A nanobody against RecX, mutation by mutation

Acidic side chains prefer water, while leucines and valines prefer to be covered. This site on the regulatory protein RecX, from a Tissierellia bacterium, puts the two side by side, so a binder has to bury the greasy patches without stranding the charges. All structures and outcomes here are model predictions, and none has been measured.

The target is: MIEKTEWTSKGVKITLQGEEYLIHTKAYLEANVCEGQEVDLDALLLRSGYYYGLEKAEGYLIRGLRTRKQLADYLLARDFVDPLESILDFLEEMGLINDLEYARVYYEQERRHRGSYAIIQRLRQRGVASAVLAKIEMQEDPKDVLEILLKKYSFWEDIDYKEEVKRKNFLLGRGFNHETINKAIKCAKNRKLEDKD

The starting nanobody is: QVQLVESGGGLVQPGGSLRLSCVASGFTSTYTTMNWFRQAPGKEREFVAGVSRFSGRLYYADSVKGRFTVSRDDAKNTVYLQMNSLKPEDTGVYYCKRFYVQTFESLWGQGTQVTVSS

Predicted starting complex, target first:
């Protein structure tokens, strides 16, 4: 039975069995209870945590796109363990988190500077599942790699095997696949031959 | 006066194991949680492991998943962290944190040092 209520700027303080509880205003109003009434305290506390956790999540989402895992880690660090799955499911249902869309945006931003392997590894580190990554066609464009090569290396005439391997290894380090690298290097060498005349 | 006392830390070689305990005294409310955090030198505190009070689900930081196990003994007001396959990057001060769901207030224990080196 609710013994006392006090409305505050942070929520509604209620007293049950001599102990105080701070309840989120929305959770209290949803319960539709007042002084002298019985309440399911476990359900009320879970719902209250849900609304407080949701407010924290919304503040985090205002500052940028987040994966489901990034949001989960953010909420866990702030002790929103109990309502965690309910908050994440709601935000995903509303489209406020979406790992596939996150990955598509990330891929478009990074594909000119990183190969598919590096992009995949970075997305996995951010919590995007392999099943989600499989839905994204990550097709490397040798023209993007050629632009990197021509910006970094100005000399292409008569480069020896050791220098060619060094340049390939640089691109492998950026996560590009061998086929893309070989096409771009071949193109860079051919451009310099054409430019001689 | 509510106190949290962590124990079980120490020096251990890579690949070793430790079991941490956190005992809460002076309070028996069913509306608190106790979760594990750690702080490496020069870094911020990070979540390590926790237990959802309502669903019983266990949550772990990616860096410890599969190596650490959290468990709880409500009758003893104690939470445990079993740490296996320890790595040098696990070095730090491990804290239990008592979180009061009813007030959203936190109480930290004093911490227990875990050092993983050869």
């Amino acid at each position: 039975m609710i013994e006392k209520t006090e409305w505050t700027s942070k929520g509604v303080k209620i007293t049950l069995q001599g102990e105080e509880y701070l309840i989120h205003t929305k959770a209290y109003l949803e319960a539709n209870v007042c002084e002298g009434q019985e309440v399911d305290l476990d359900a009320l506390l879970l719902r209250s945590g849900y609304y407080y956790g949701l407010e924290k999540a919304e503040g985090y989402l205002i500052r940028g796109l987040r994966t489901r895992k990034q949001l989960a880690d953010y909420l866990l660090a702030r002790d929103f363990v109990d309502p965690l799955e309910s908050i994440l499911d709601f935000l995903e249902e509303m489209g406020l988190i979406n790992d596939l869309e996150y990955a598509r945006v990330y891929y478009e931003q990074e594909r000119r500077h990183r190969g598919s392997y590096a992009i995949i590894q970075r997305l996995r580190q951010r919590g995007v599942a392999s099943a989600v990554l499989a839905k994204i066609e990550m097709q490397e464009d040798p023209k993007d790699v050629l632009e990197i090569l021509l910006k970094k290396y100005s000399f292409w005439e008569d480069i020896d095997y050791k220098e060619e391997v060094k340049r390939k290894n640089f691109l492998l380090g950026r996560g590009f696949n061998h086929e893309t690298i070989n096409k771009a290097i071949k193109c860079a060498k051919n451009r310099k031959l054409e430019d001689k005349d | 006066q509510v106190q949290l006392v962590e124990s079980g830390g120490g020096l251990v070689q890579p690949g070793g194991s430790l079991r941490l305990s956190c005992v809460a005294s002076g309070f028996t409310s069913t509306y608190t949680t106790m979760n594990w955090f750690r702080q490496a030198p020069g870094k911020e505190r990070e979540f390590v492991a926790g237990v959802s009070r309502f669903s019983g689900r266990l949550y772990y930081a990616d860096s410890v998943k599969g190596r650490f196990t959290v468990s709880r003994d409500d009758a003893k007001n104690t939470v445990y962290l079993q740490m296996n396959s320890l790595k040098p990057e696990d070095t730090g001060v491990y804290y239990c944190k008592r979180f009061y769901v009813q007030t959203f207030e936190s109480l930290w224990g004093q911490g227990t040092q875990v050092t993983v080196s050869s």

Numbering runs sequentially along each chain, without an antibody scheme. Mutations are always in the nanobody, and each candidate is compared with the parent sequence, the best design so far.

We begin with L58T and F104Q. Leu58 in CDR2 has no steady contact, while Phe104 in CDR3 rests against RecX's Tyr52 and Phe80. Does the pair undermine the parent's predicted binding? Yes, it does. No reliable pose emerges, so the contacts cannot tell us which mutation is responsible.

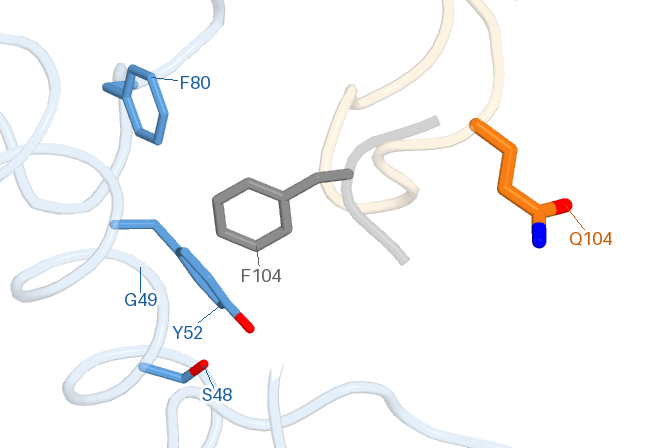
F104Q overlaid on the parent's pose near RecX's Tyr52 and Phe80, with the old side chain gray, the new one orange and target residues blue. Each close-up shows one of several predicted models, with close polar atoms joined by dashes; a bond that most other predictions lack is treated as absent in the text.

S52W and F54I alter CDR2, where Ser52 hydrogen-bonds to RecX's Asp82 and Phe54 lies against its Asp42, Leu46 and Asp82. True or false: this candidate is predicted to bind less tightly? True, and its pose is uncertain. Tryptophan may crowd the serine's spot, and isoleucine may be a poor substitute for a flat ring.

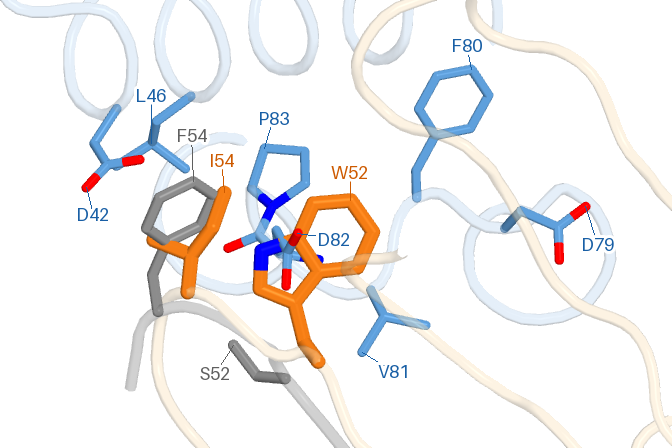
S52W and F54I overlaid on the parent's pose near RecX's Asp42, Leu46 and Asp82.

V101L and F104L put two leucines in CDR3. Val101 grazes RecX's Leu45 and Asp82, and Phe104 meets its Tyr52 and Phe80. What is the predicted effect on binding? Strongly positive, and this becomes the parent. Leu101 only brushes the target's Leu45, and Leu104 keeps just Tyr52. The nanobody's Phe54 gains a backbone hydrogen bond to RecX's Asp82, hinting that the loops settle differently, though that hardly explains so large a gain.

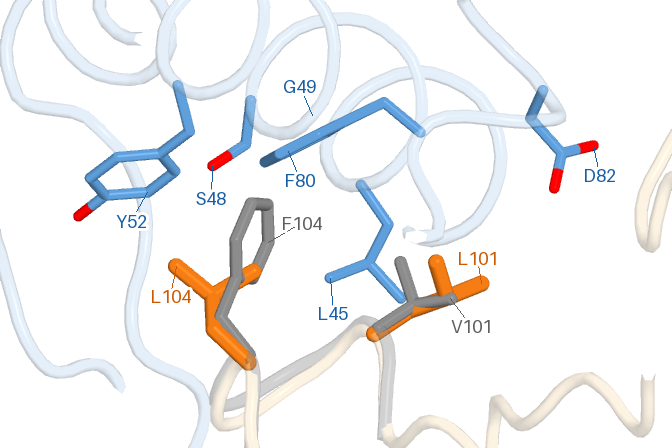
V101L and F104L near RecX's Leu45, Tyr52 and Phe80.

T32S changes a CDR1 residue with no lasting contact, and L104Q replaces the leucine against RecX's Tyr52. Do they erode the modelled binding? No, they build on it, and both are kept. Ser32 makes no steady contact either, and Gln104 still meets the tyrosine. The gain has no visible cause, but glutamine is evidently acceptable here, which casts suspicion on L58T or the different background in the first candidate.

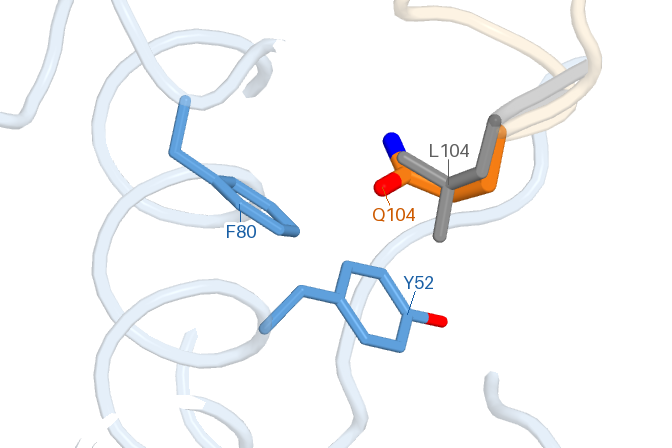
L104Q beside RecX's Tyr52 and Phe80.

F54L removes the ring against RecX's Asp42, Leu46 and Asp82, while Q104G removes the side chain on its Tyr52. True or false: predicted binding weakens? True, by a wide margin. Leu54 keeps the same neighbors but loses the backbone hydrogen bond, and Gly104 has no steady partner. The nanobody's Tyr31 also loses its hydrogen bond to RecX's Asp42. Arg53 forms salt bridges to the target's Asp42 and Asp82, apparently too little compensation.

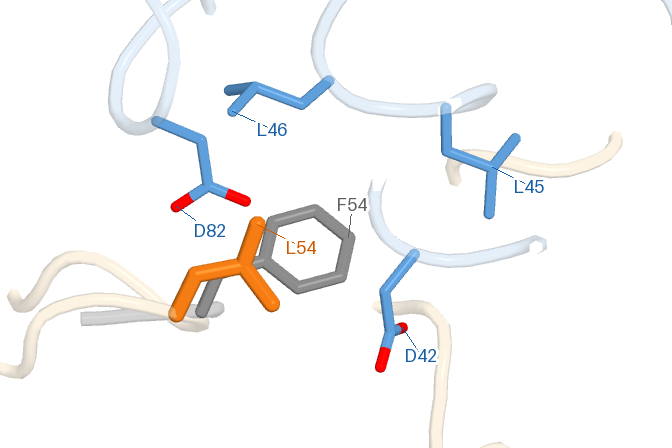
F54L among RecX's Asp42, Leu45, Leu46 and Asp82.

T30K and T33V both lie in CDR1, where Thr30 has no regular partner and Thr33 skims RecX's Asp82. What is their computed effect? Positive, so both carry forward. Lys30 finds no partner in this pose, but Val33 settles against the target's Val81, and the nanobody's Ser52 now touches Asp82 without hydrogen-bonding to it. Trading a hydroxyl for a methyl plausibly suits a neighbor as greasy as valine.

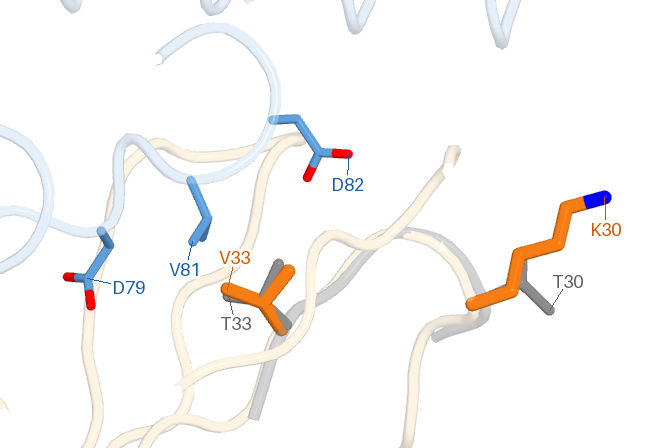
T30K and T33V, with RecX's Asp79, Val81 and Asp82.

In CDR3, F99L replaces a ring lying on RecX's Asp79, and T103V a threonine just within reach of its Leu22. Do they undercut the parent's predicted binding? Yes, severely. Leu99 still meets the target's Asp79, Val103 grazes its Glu20, and Ser52 regains its hydrogen bond. These small shifts leave the drop unexplained, though the ring's shape may matter.

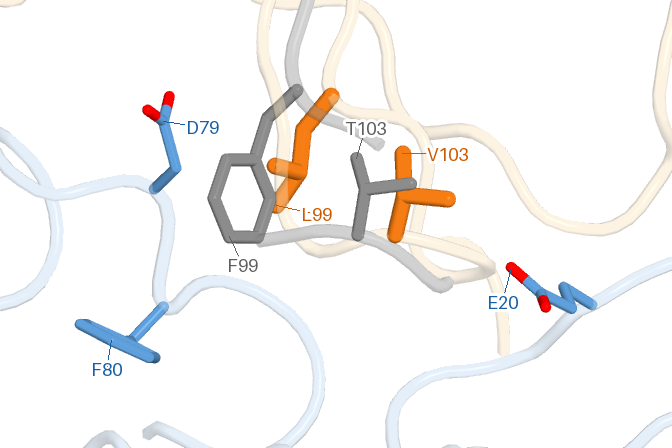
F99L and T103V near RecX's Glu20, Asp79 and Phe80.

N35K, S52I and R57Q arrive together. Asn35 in CDR1 brushes RecX's Asp79 and Val81, Ser52 sits against its Val81 and Asp82, and Arg57 in CDR2 forms a salt bridge with its Glu85. True or false: the trio is expected to bind less tightly? True, much less, with no dependable pose. Enlarging two small residues and removing a charge pair could each contribute.

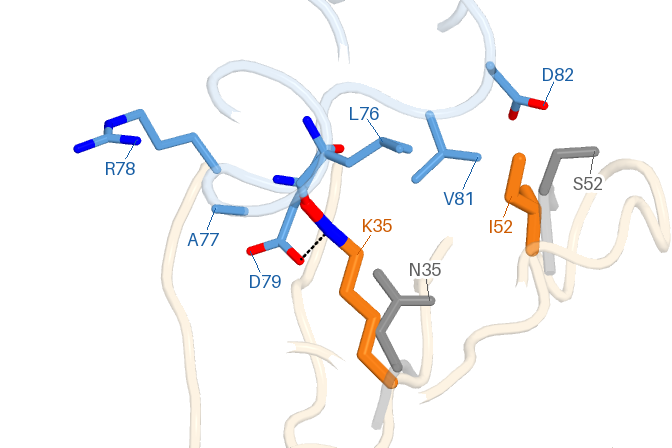
N35K and S52I near RecX's Asp79, Val81 and Asp82.

R53L and L58I return to CDR2. Arg53 hydrogen-bonds to RecX's Asp82 through the backbone, and Leu58 has no steady contact. What is the predicted effect? Neutral, and the parent stays. Neither new residue engages the target, and Phe54 loses its backbone bond. However, Ser52 and Ser55 hydrogen-bond to RecX's Asp82, and Lys30 pairs with its Asp42, so gains and losses may cancel.

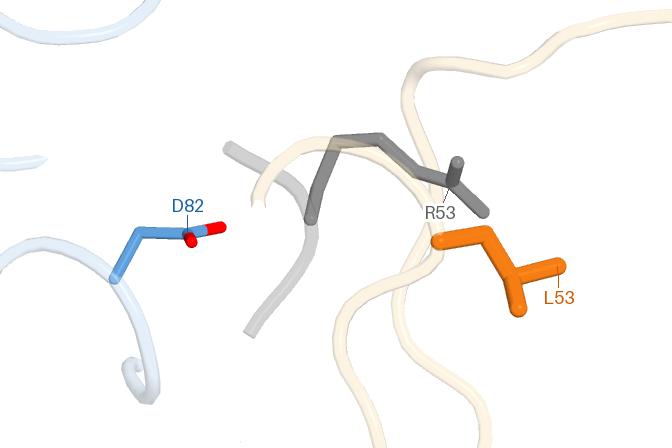
R53L beside RecX's Asp82.

Y59I replaces a CDR2 tyrosine covering RecX's Leu76, Val81 and Leu84, while S106V changes a CDR3 serine at the fringe of its Asp79. Does the pair compromise the modelled binding? Yes, it does. Val106 remains peripheral, and Ile59 reaches the target's Leu76 and Val81 but misses Leu84. A shorter, branched side chain probably covers this hydrophobic patch less well.

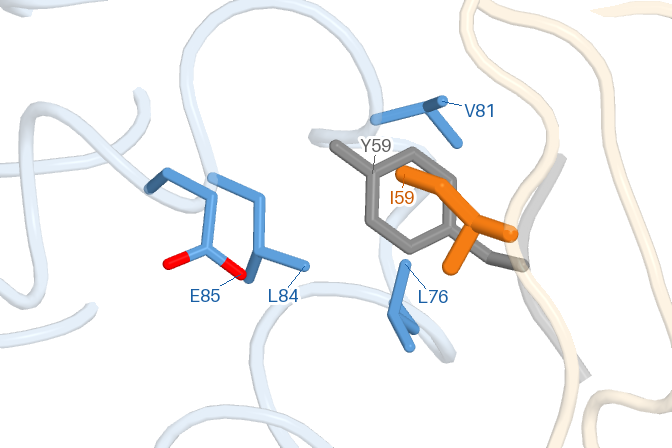
Y59I facing RecX's Leu76, Val81 and Leu84.

S52D and F54Q change the serine against RecX's Val81 and Asp82, and the phenylalanine against its Asp42, Leu46 and Asp82. True or false: predicted binding is looser? True. The new Asp52 sits close to the target's Asp82, where like charges should repel. Gln54 touches RecX's Leu46 and hydrogen-bonds to the backbone of its Asp42, but gives up Asp82.

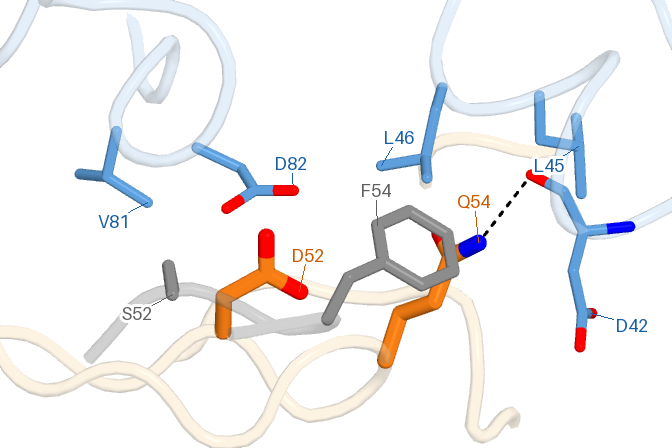
S52D and F54Q near RecX's Asp42, Leu46 and Asp82.

Y59F removes the hydroxyl from the ring over RecX's Leu76, Val81 and Leu84, and S106R lengthens the residue grazing its Asp79. What is the computed effect on binding? Neutral, so neither is adopted. Phe59 keeps all three neighbors, suggesting that the ring matters more than the hydroxyl. Arg106 forms a salt bridge with the target's Asp79 and a hydrogen bond to its Arg78 backbone, with no net benefit, perhaps because water already serves those groups well.

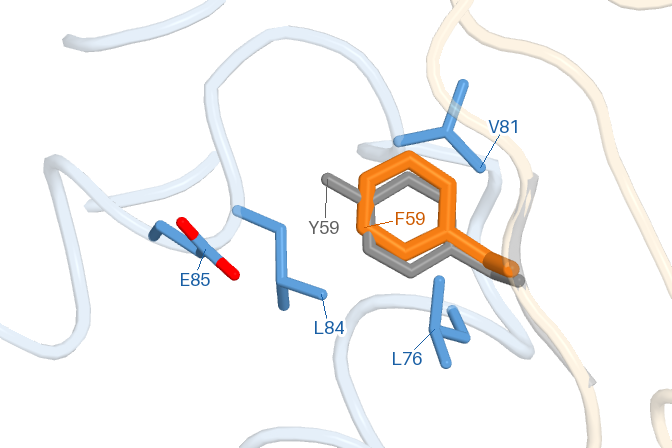
Y59F facing RecX's Leu76, Val81 and Leu84.

F27Y adds a hydroxyl to a CDR1 ring that skims RecX's Glu19, and F54M replaces the ring against its Asp42, Leu46 and Asp82. Do they undermine predicted binding? Yes, badly. Tyr27 stays marginal, while Met54 keeps the backbone bond but loses the target's Asp42. Ser52 and Tyr59 gain hydrogen bonds to RecX's Asp82 and Glu85, respectively, yet these seem not to make up for swapping a rigid ring for a flexible chain.

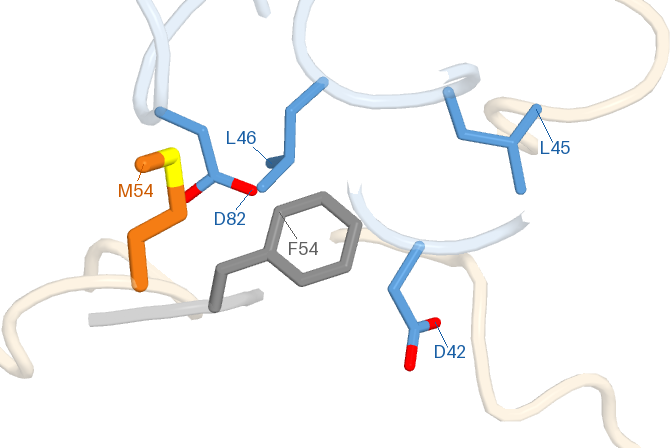
F54M among RecX's Asp42, Leu46 and Asp82.

Y31H and V33Y rework CDR1. Tyr31 contacts RecX's Tyr21, Leu41, Asp42 and Leu45, with a hydrogen bond to the aspartate, and Val33 leans on its Val81. True or false: this candidate is expected to bind less tightly? True, far less, and it cannot be placed with confidence. Histidine may cover the leucines poorly, and tyrosine may be too large for the valine's space.

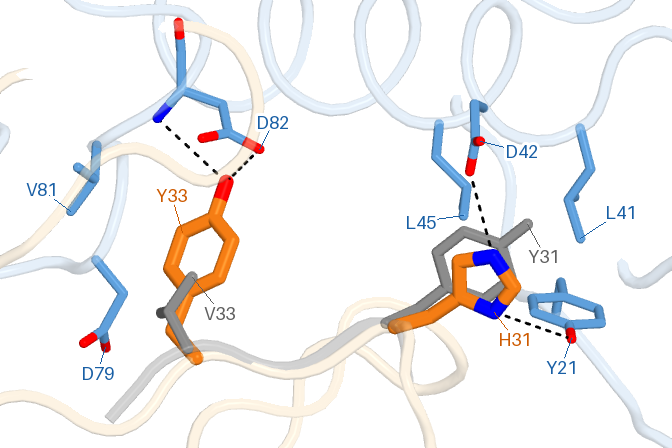
Y31H and V33Y near RecX's Leu41, Asp42, Leu45 and Val81.

R53L and L58I reappear with Y100F in CDR3. Of the old residues, only Arg53 has a steady contact, its backbone bond to RecX's Asp82. What is the predicted effect? Positive, and all three enter the parent. None of the new residues engages the target, but Lys30 pairs with RecX's Asp42, Val33 reaches its Asp79, and framework Phe47 shifts from its Leu76 to Ala77. Since the other two mutations were neutral on the same parent, Y100F appears to tip the balance, perhaps through loop shape.

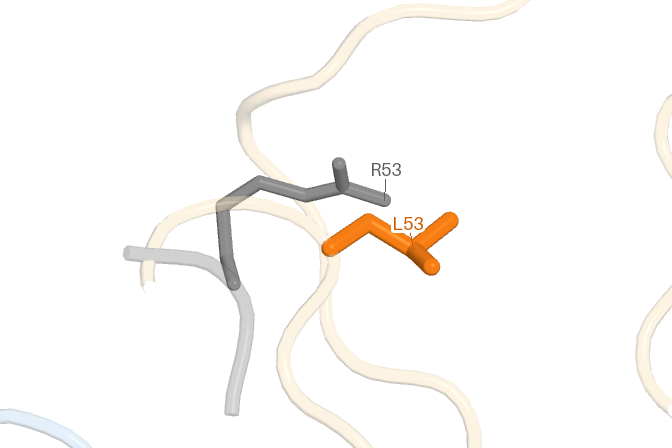
R53L with the earlier binder overlaid on the new pose, and no target residue close enough to draw.

S52R and F54P replace the serine now hydrogen-bonded to RecX's Asp82 and the ring against its Asp42, Leu46 and Asp82. Do they weaken the modelled binding? Yes, sharply. Arg52 forms a salt bridge with the target's Asp82, but Pro54 has no steady contact, and the nanobody's Lys30 and Tyr31 both let go of RecX's Asp42. One new charge pair seems poor payment for that much lost interface.

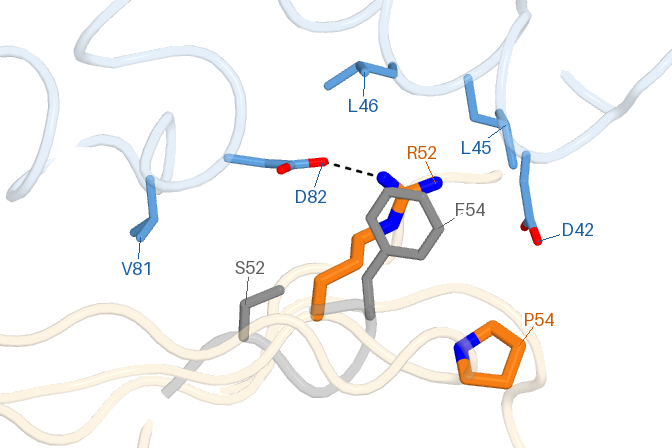
S52R and F54P near RecX's Asp42, Leu46 and Asp82.

S52I and S55M replace two CDR2 serines that each hydrogen-bond to RecX's Asp82. True or false: predicted binding is weaker? True, much weaker. Ile52 presses against that aspartate and Met55 against the target's Leu46, while Lys30 loses its salt bridge and Val33 its contacts. The likely cost is covering a carboxylate while removing its hydrogen-bond donors.

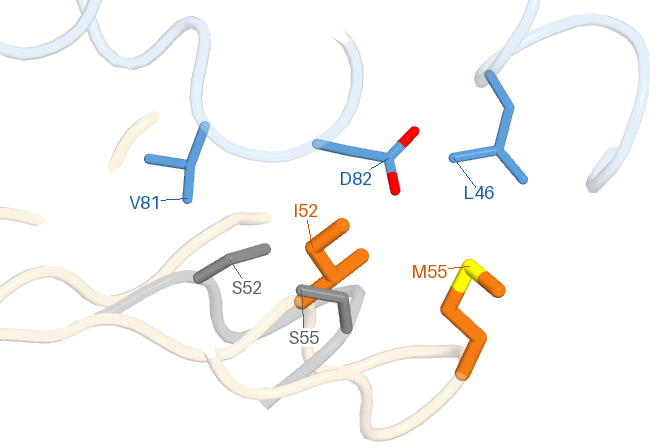
S52I and S55M near RecX's Leu46, Val81 and Asp82.

The best design overall is therefore the candidate that added R53L, L58I and Y100F. It also carries T30K, T32S, T33V, V101L and a net F104Q, and is predicted to bind far better than the start, with a confidently modelled interface.

Its sequence is: QVQLVESGGGLVQPGGSLRLSCVASGFTSKYSVMNWFRQAPGKEREFVAGVSLFSGRIYYADSVKGRFTVSRDDAKNTVYLQMNSLKPEDTGVYYCKRFFLQTQESLWGQGTQVTVSS

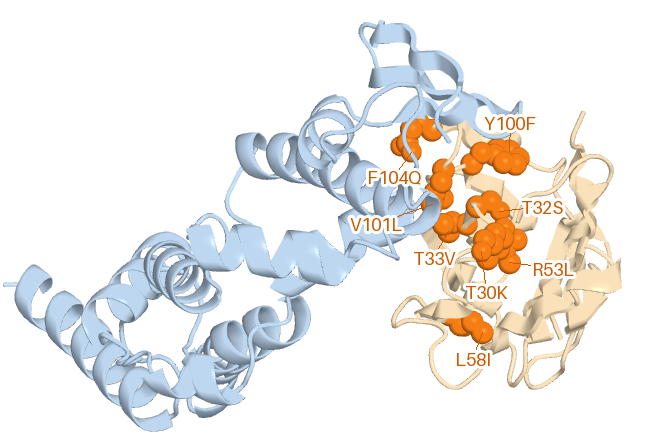
The final complex, with RecX pale blue, the nanobody pale orange and the side chains that differ from the start as orange spheres.

The predictions favor aromatic rings over this site's mixed surfaces: Tyr31 on RecX's Leu41, Asp42 and Leu45, Phe54 on its Asp42, Leu46 and Asp82, Tyr59 or Phe59 on its Leu76 and Val81, and Phe99 on its Asp79. A compact valine at nanobody position 33 suits the target's Val81. In CDR3, Gln102 pairs backbone to backbone with RecX's Leu22, and leucine or glutamine at 104 can rest on its Tyr52.

For the acids, the favored design offers small donors and well-placed positive charges. Ser52 and Ser55 serve RecX's Asp82, Asn35 and Lys97 its Asp79, Lys30 its Asp42, and Arg57 its Glu85. Framework Asp62 supplies the opposite pairing with the target's Lys69.

The predictions argue against bulk or negative charge at nanobody position 52, against giving up Phe54, and against assuming that an extra salt bridge will help. Because mutations always came in groups, these are patterns across candidates more than verdicts on single residues.